# A nanobody against the HopJ type III effector protein

The starting design is a nanobody (VHH) that sits against the bacterial HopJ type III effector protein using its three CDRs and part of its framework.

Target sequence: MTPEELIARIRQGDRIAFTDTVEAIDSAYHFTPTEFRNGRGDDVVINPAGTNSGSCKIFGFARLHRLSVTETLALFGDYYWEDVLGRPDGDDHRNIRTFMKYGWEGISFPKSPLAPR

Starting design: QVQLVESGGGLVQAGGSLRLSCAASGFTIGDYMAAWYRQAPGKQRELVAAIYEGGIIPYADFVKGRFTISRGNAKNTVYLQMNSLSVEDTAVYYCATFPIFQPRLGLNYWGQGTQVTVSS

This is the structural model for those sequences.
């Protein structure tokens, strides 16, 4: 699935598997593990380079394509739909839960983790 | 002062329909993500449907074509229309609201739940 097809399906309201998201991103981009921050103040999640690679790829991709907060959350697949939305008071998947709270204003990369192939 | 009140549950025959309502007081439900959850005995609570200002969250496979979430802003109420009910839909149904994308709005709110029992 191409990035363009992935985005079109997300915008149509399709549920996309997390593995399909990652495969689409990897098909079009070279990934460089990159530190990133998510959230603000005492809630900030600091992600060292080489950790949380799925989140790193998804936030990097969604920023490049200027996706909305909701479109970006959909890229996480069942981690978002079932794990996070299913247990809204839970504490797993901190990057997803923190992004739901602060959106794009909380996301910081020193450089893009993704370069076109 | 802040309250979610569910109604519309009860006993229904398999194949039947119910409409659940969730009336909010003390806040504007349209400013939140509103959702229905269910919990059957011995099972974990699961999301049924959710709605926010940007639209309806895509339904899970177990819901598709049978349940519809909607919002009545004039009545400050969220609804769950449940069609083609089966015994597997027997559960306590909870209304909940969350301040999504808006960290300053406040806390998550939960209703007390309404029982839905589907008999064969």

Numbering runs sequentially along each chain and follows no antibody scheme. The structures and all effects on binding come from a computational model, and none is measured.

In the middle of the interface, binder M33, Y37 and L47 gather around target L85, while binder Y37, F98 and W110 cover target P88. CDR2 lies against target G13, R15, T70 and W81. CDR3 meets target V69 and the helical residues M100, K101 and Y102. Each candidate is made from, and compared with, the best design so far, called the parent.

## CDR2 and CDR3 against the target's helices

The first candidate, Y52->V/Y59->F in CDR2, scores about level with the parent, which is retained. Valine rests against target T70 as the tyrosine does, and binder residue 59 only grazes target R15 with or without its hydroxyl. Unless the two effects cancel, neither the ring at 52 nor the hydroxyl at 59 seems to contribute much.

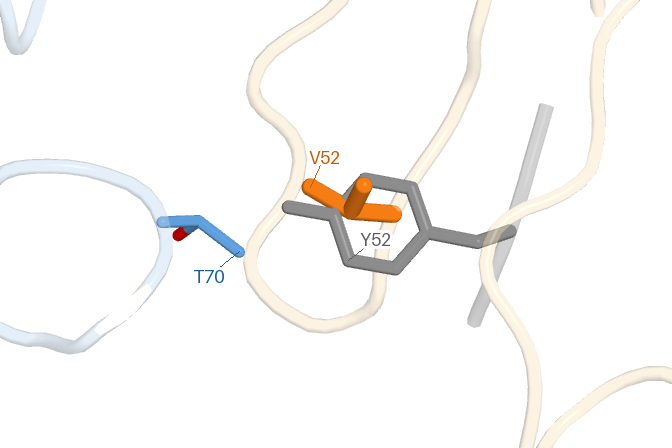
Y52->V beside target T70, with the old side chain in gray, the new one in orange and the target in blue. Dashes in these pictures mark polar contacts in a single prediction; the discussion ignores those that don't recur across predictions.

With P103->V in CDR3, predicted affinity decreases. The parent's proline lies against target K101 and Y102, but the variant cannot be placed reliably, so its contacts are unknown. Proline restricts the backbone, and one possibility is that the loop depends on that restraint.

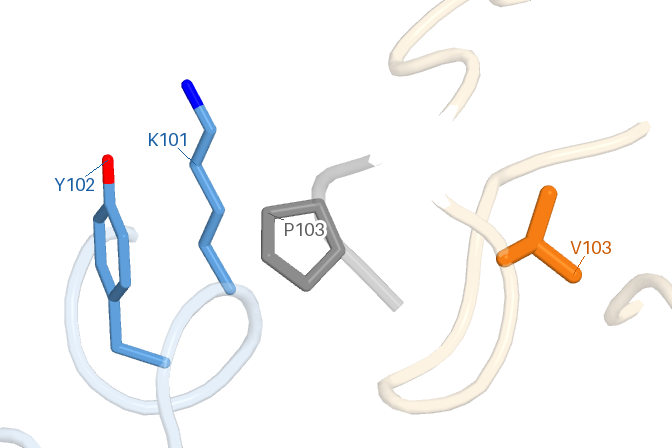
P103->V, with the variant laid onto the parent's pose near target K101 and Y102.

I57->F, in CDR2, scores below the parent. Isoleucine sits against the indole of target W81, whereas the phenylalanine variant has no dependable docked structure. A larger, flat side chain may fit this spot poorly, though without a trustworthy pose that remains a guess.

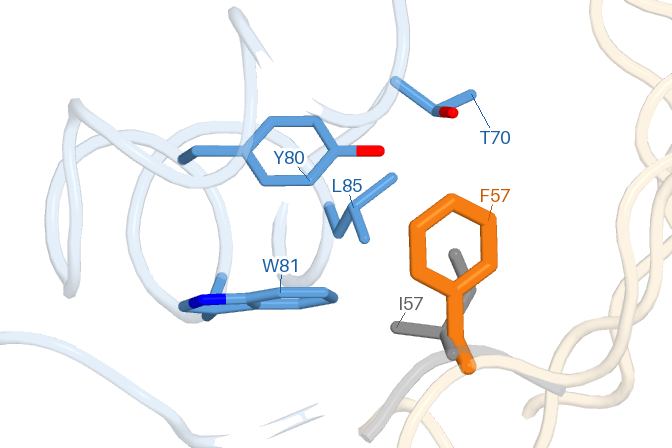
I57->F with target T70, Y80, W81 and L85.

F101->G in CDR3 increases predicted affinity by a large margin, and this candidate becomes the parent. Phenylalanine touches target V69 and makes a backbone-to-backbone hydrogen bond with target M100. Glycine keeps that bond and gives up the side-chain contact, and the hydrogen bond from binder N108 to target D89 also disappears. Lost contacts cannot explain a gain, but glycine's small size and backbone freedom may let the loop meet M100 with less strain.

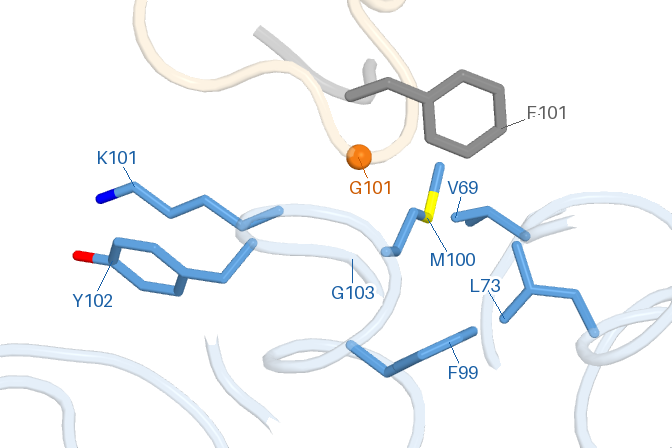
F101->G among target V69, L73 and the stretch from F99 to G103.

The CDR2 substitution P58->V scores below this new parent. Proline contacts both R15 and W81 of the target, while valine reaches only W81. Binder Y52 picks up a hydrogen bond to target Y80 and a contact with W81, which apparently do not make up for the loss at R15.

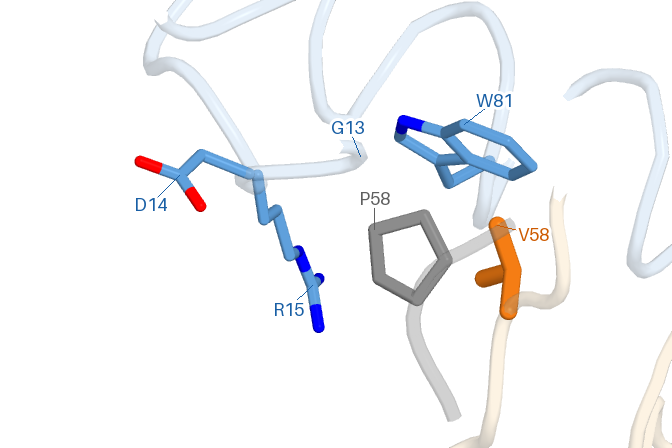
P58->V near target G13, D14, R15 and W81.

## Around target M100 and L85

Predicted affinity decreases with P99->T in CDR3. The proline only brushes target M100, and threonine has no lasting contact with the target. So little direct contact is at stake that the proline probably matters for the shape of the loop.

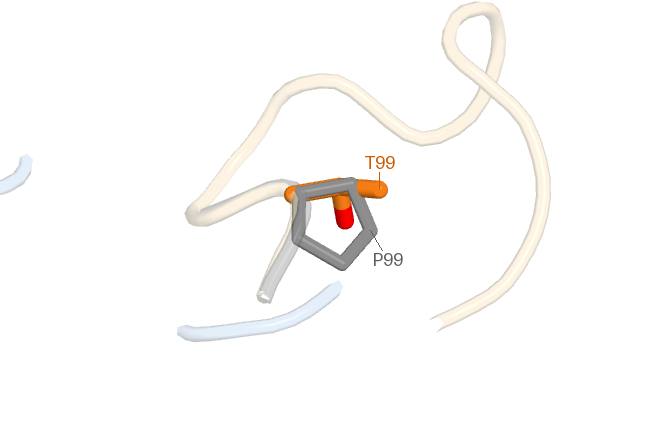
P99->T, with no target residue close enough to be drawn.

P99->V, at the same position, scores far below the parent. Valine keeps the faint touch on target M100, but binder F98 comes away from target P88, and binder P58 from target W81. A polar and a nonpolar replacement of similar shape both do worse, which suggests that proline's backbone geometry helps position other parts of the interface.

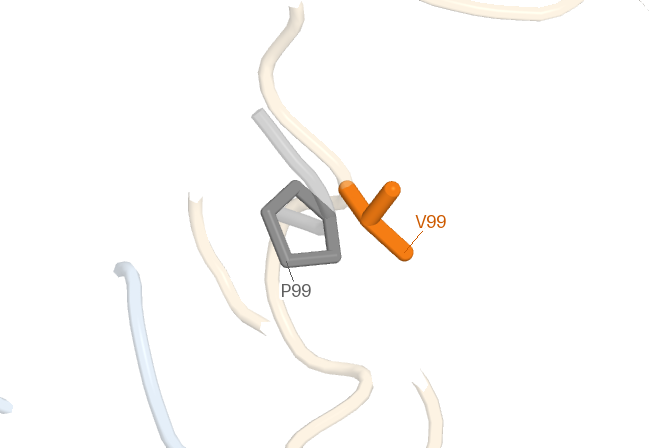
P99->V, shown without target residues because none lies near enough.

In CDR1, M33->K brings a large decrease in predicted affinity. Methionine lies against target L85, whereas lysine leaves it and merely skims target T70. New contacts from binder Y37 to L85 and from binder Y52 to target W81 do not compensate. The likely cost is that of putting a charge where a flexible, nonpolar side chain covers a leucine.

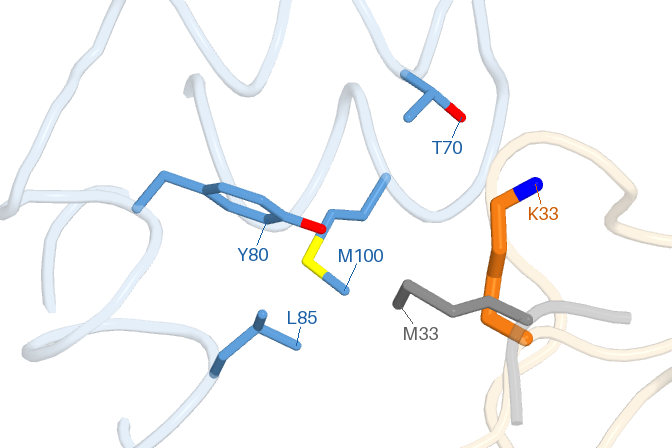
M33->K with target T70, Y80, L85 and M100.

Y52->R/G101->K, which changes CDR2 and CDR3 together, scores far below the parent. The nanobody adopts a different pose: arginine loses the tyrosine's contact with target T70 and only just reaches target G13, while lysine makes no stable contact, so the backbone bond to target M100 is gone. Long, positive side chains may be hard to accommodate here, but the effect cannot be assigned to either one.

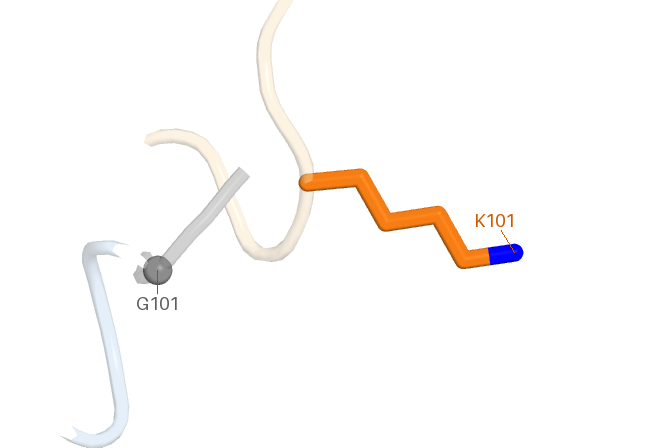
G101->K, with the parent laid onto the new pose and no target residue near enough to be drawn.

For the CDR3 pair I100->L/P103->I, predicted affinity decreases. Leucine at 100 keeps target M100 but loses target V69. Isoleucine at 103 keeps target Y102 and adds target R40 and E105, while binder F98 loses target P88. Altered branching at 100 or loss of the proline ring could be responsible, and the latter would agree with P103->V.

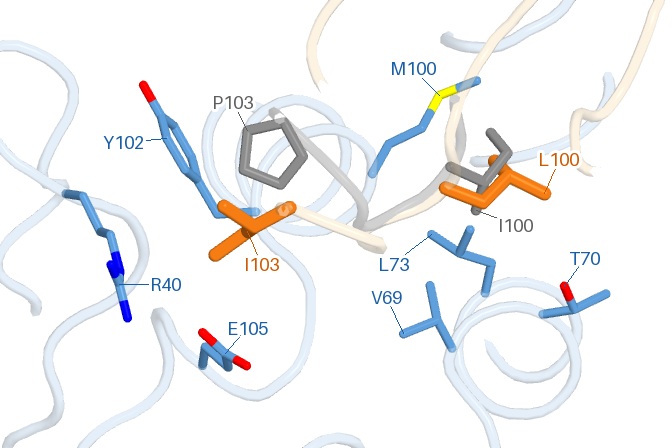
I100->L/P103->I among target R40, V69, M100, Y102 and E105.

G101->N scores below the parent. Asparagine preserves the backbone bond to target M100 and restores both the contact with target V69 and the bond from binder N108 to target D89. Binder Y37 also gains target L85, and binder P103 gains target K101. The added contacts do not account for the result. Glycine outranks both phenylalanine and asparagine here, which supports the inference that having no side chain is itself the advantage.

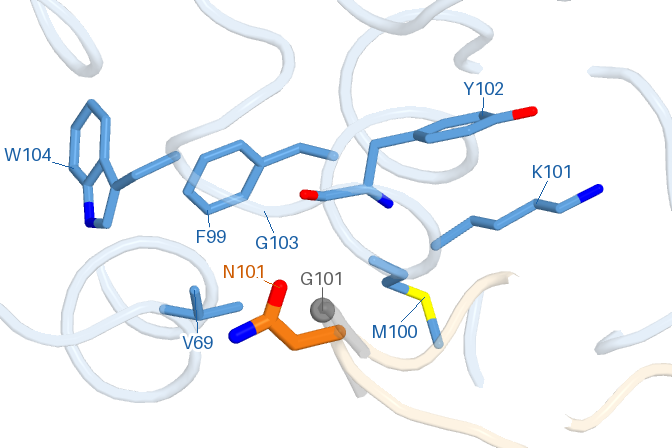
G101->N beside target V69 and the stretch from F99 to W104.

## The surface around target T70

When CDR2 carries I56->Y, predicted affinity decreases. Isoleucine is at the edge of contact with target G13, while tyrosine presses against G13 and target W81, and binder Y52 gains a hydrogen bond to target Y80. These contacts offer no clear reason for the drop, although fitting in the bulky ring may disturb the loop.

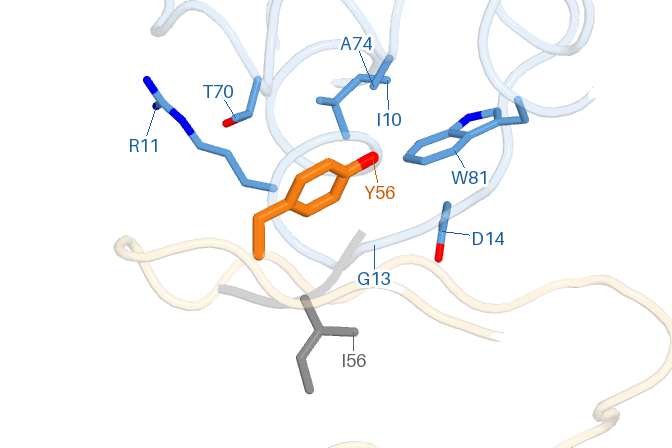
I56->Y, with the parent laid onto the new pose, near target residues including G13, T70 and W81.

Y52->S/G54->D, also in CDR2, scores above the parent, and both substitutions are carried forward. Serine maintains the contact with target T70, and aspartate lightly touches target S68 where glycine has no regular partner. Elsewhere, binder Y59 gains a backbone hydrogen bond to target R15, and binder F98 gains target L85. A smaller residue at 52 may let the loop settle, or aspartate may suit the nearby target hydroxyls, but neither substitution is tested alone.

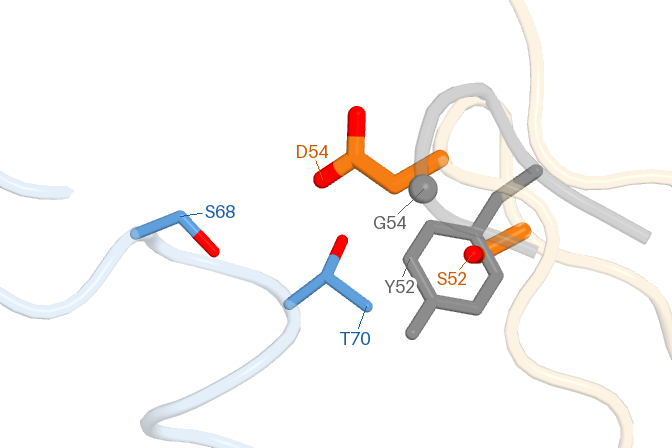
Y52->S/G54->D beside target S68 and T70.

I100->V/R104->D in CDR3 decreases predicted affinity. Valine retains target V69 and M100 and adds T70, and aspartate forms a salt bridge with target R40 where arginine has no persistent contact. Binder D54 gains a hydrogen bond to T70, but binder Y37 loses target P88. That central packing may be worth more than a salt bridge at the edge, though the two substitutions cannot be judged separately.

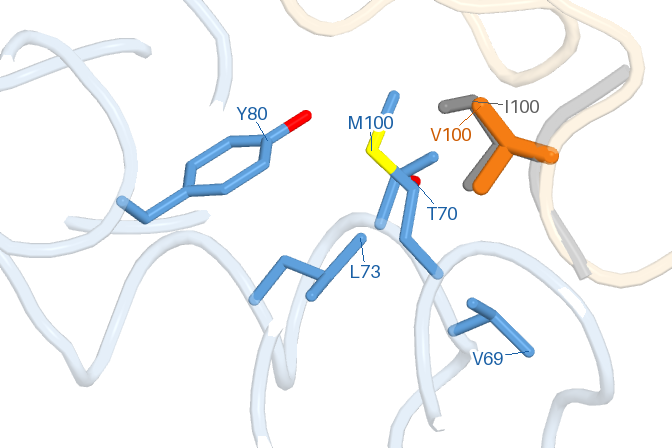
I100->V with target V69, T70, L73, Y80 and M100.

## CDR2 at target R15 and W81

With P58->H, predicted affinity increases, and the candidate becomes the parent. Before this substitution, proline rests only on target W81. Histidine contacts both W81 and target R15, and binder D61 gains a salt bridge with R15. A flat ring can lie against both an indole and a guanidinium group, which plausibly explains why histidine helps where valine, reaching only W81, does not.

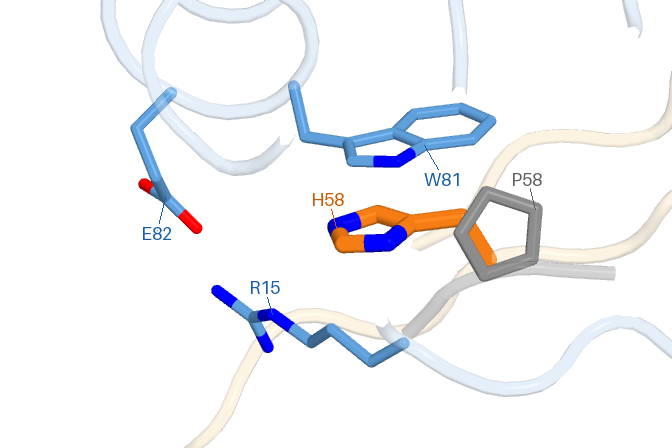
P58->H near target R15, W81 and E82.

H58->Y leaves predicted affinity about unchanged, so histidine stays. Tyrosine contacts the same target residues, R15 and W81, while binder L47 gains target G86 and binder I100 loses target V69. The position seems to favor an aromatic ring spanning R15 and W81, with no special need for histidine.

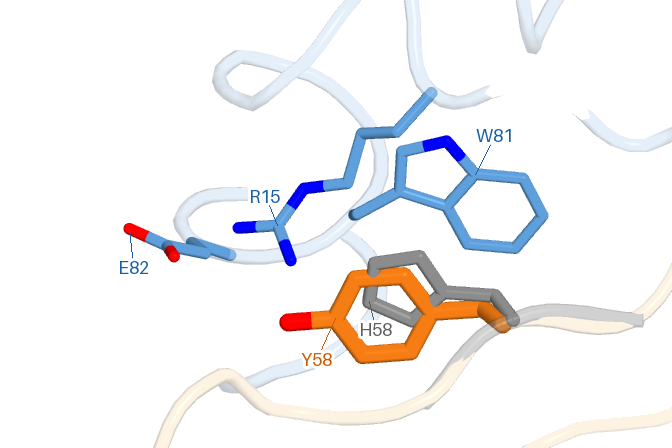
H58->Y near target R15, W81 and E82.

## The whole interface

The best design overall is Y52->S/G54->D/P58->H/F101->G. It scores far above the starting design, and its interface is predicted with confidence.

Final design: QVQLVESGGGLVQAGGSLRLSCAASGFTIGDYMAAWYRQAPGKQRELVAAISEDGIIHYADFVKGRFTISRGNAKNTVYLQMNSLSVEDTAVYYCATFPIGQPRLGLNYWGQGTQVTVSS

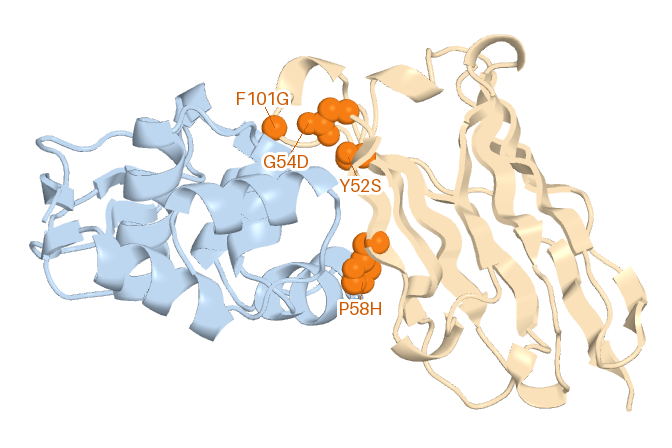
The final complex, with the target in pale blue, the binder in pale orange and the side chains that differ from the start as orange spheres.

The predictions favor a nonpolar center, with binder M33, L47 and F98 on target L85, and binder Y37, F98 and W110 on target P88. Y37 also hydrogen-bonds to the backbone of L85. In CDR3, they favor isoleucine at 100 against target V69 and M100, glycine at 101 for the backbone bond to M100, and prolines at 99 and 103, probably to hold the loop's shape.

In CDR2, they favor histidine or tyrosine at 58 across target R15 and W81, with R15 further held by the backbone of binder Y59 and the charge of framework D61. Small polar residues suit 52 and 54 as a pair: in the final model, S52 rests on target T70 and D54 hydrogen-bonds to target S68. Isoleucine is preferred at 57 and also at 56, where it now meets target T70, E71 and W81.

The predictions argue against lysine at binder position 33, positive charges at 52 and 101 together, aromatic bulk at 56 or 57, valine at 58, and replacing G101 or either CDR3 proline. Several candidates add contacts and still score below their parent, so a new contact appears most useful when the central packing and loop shapes are preserved.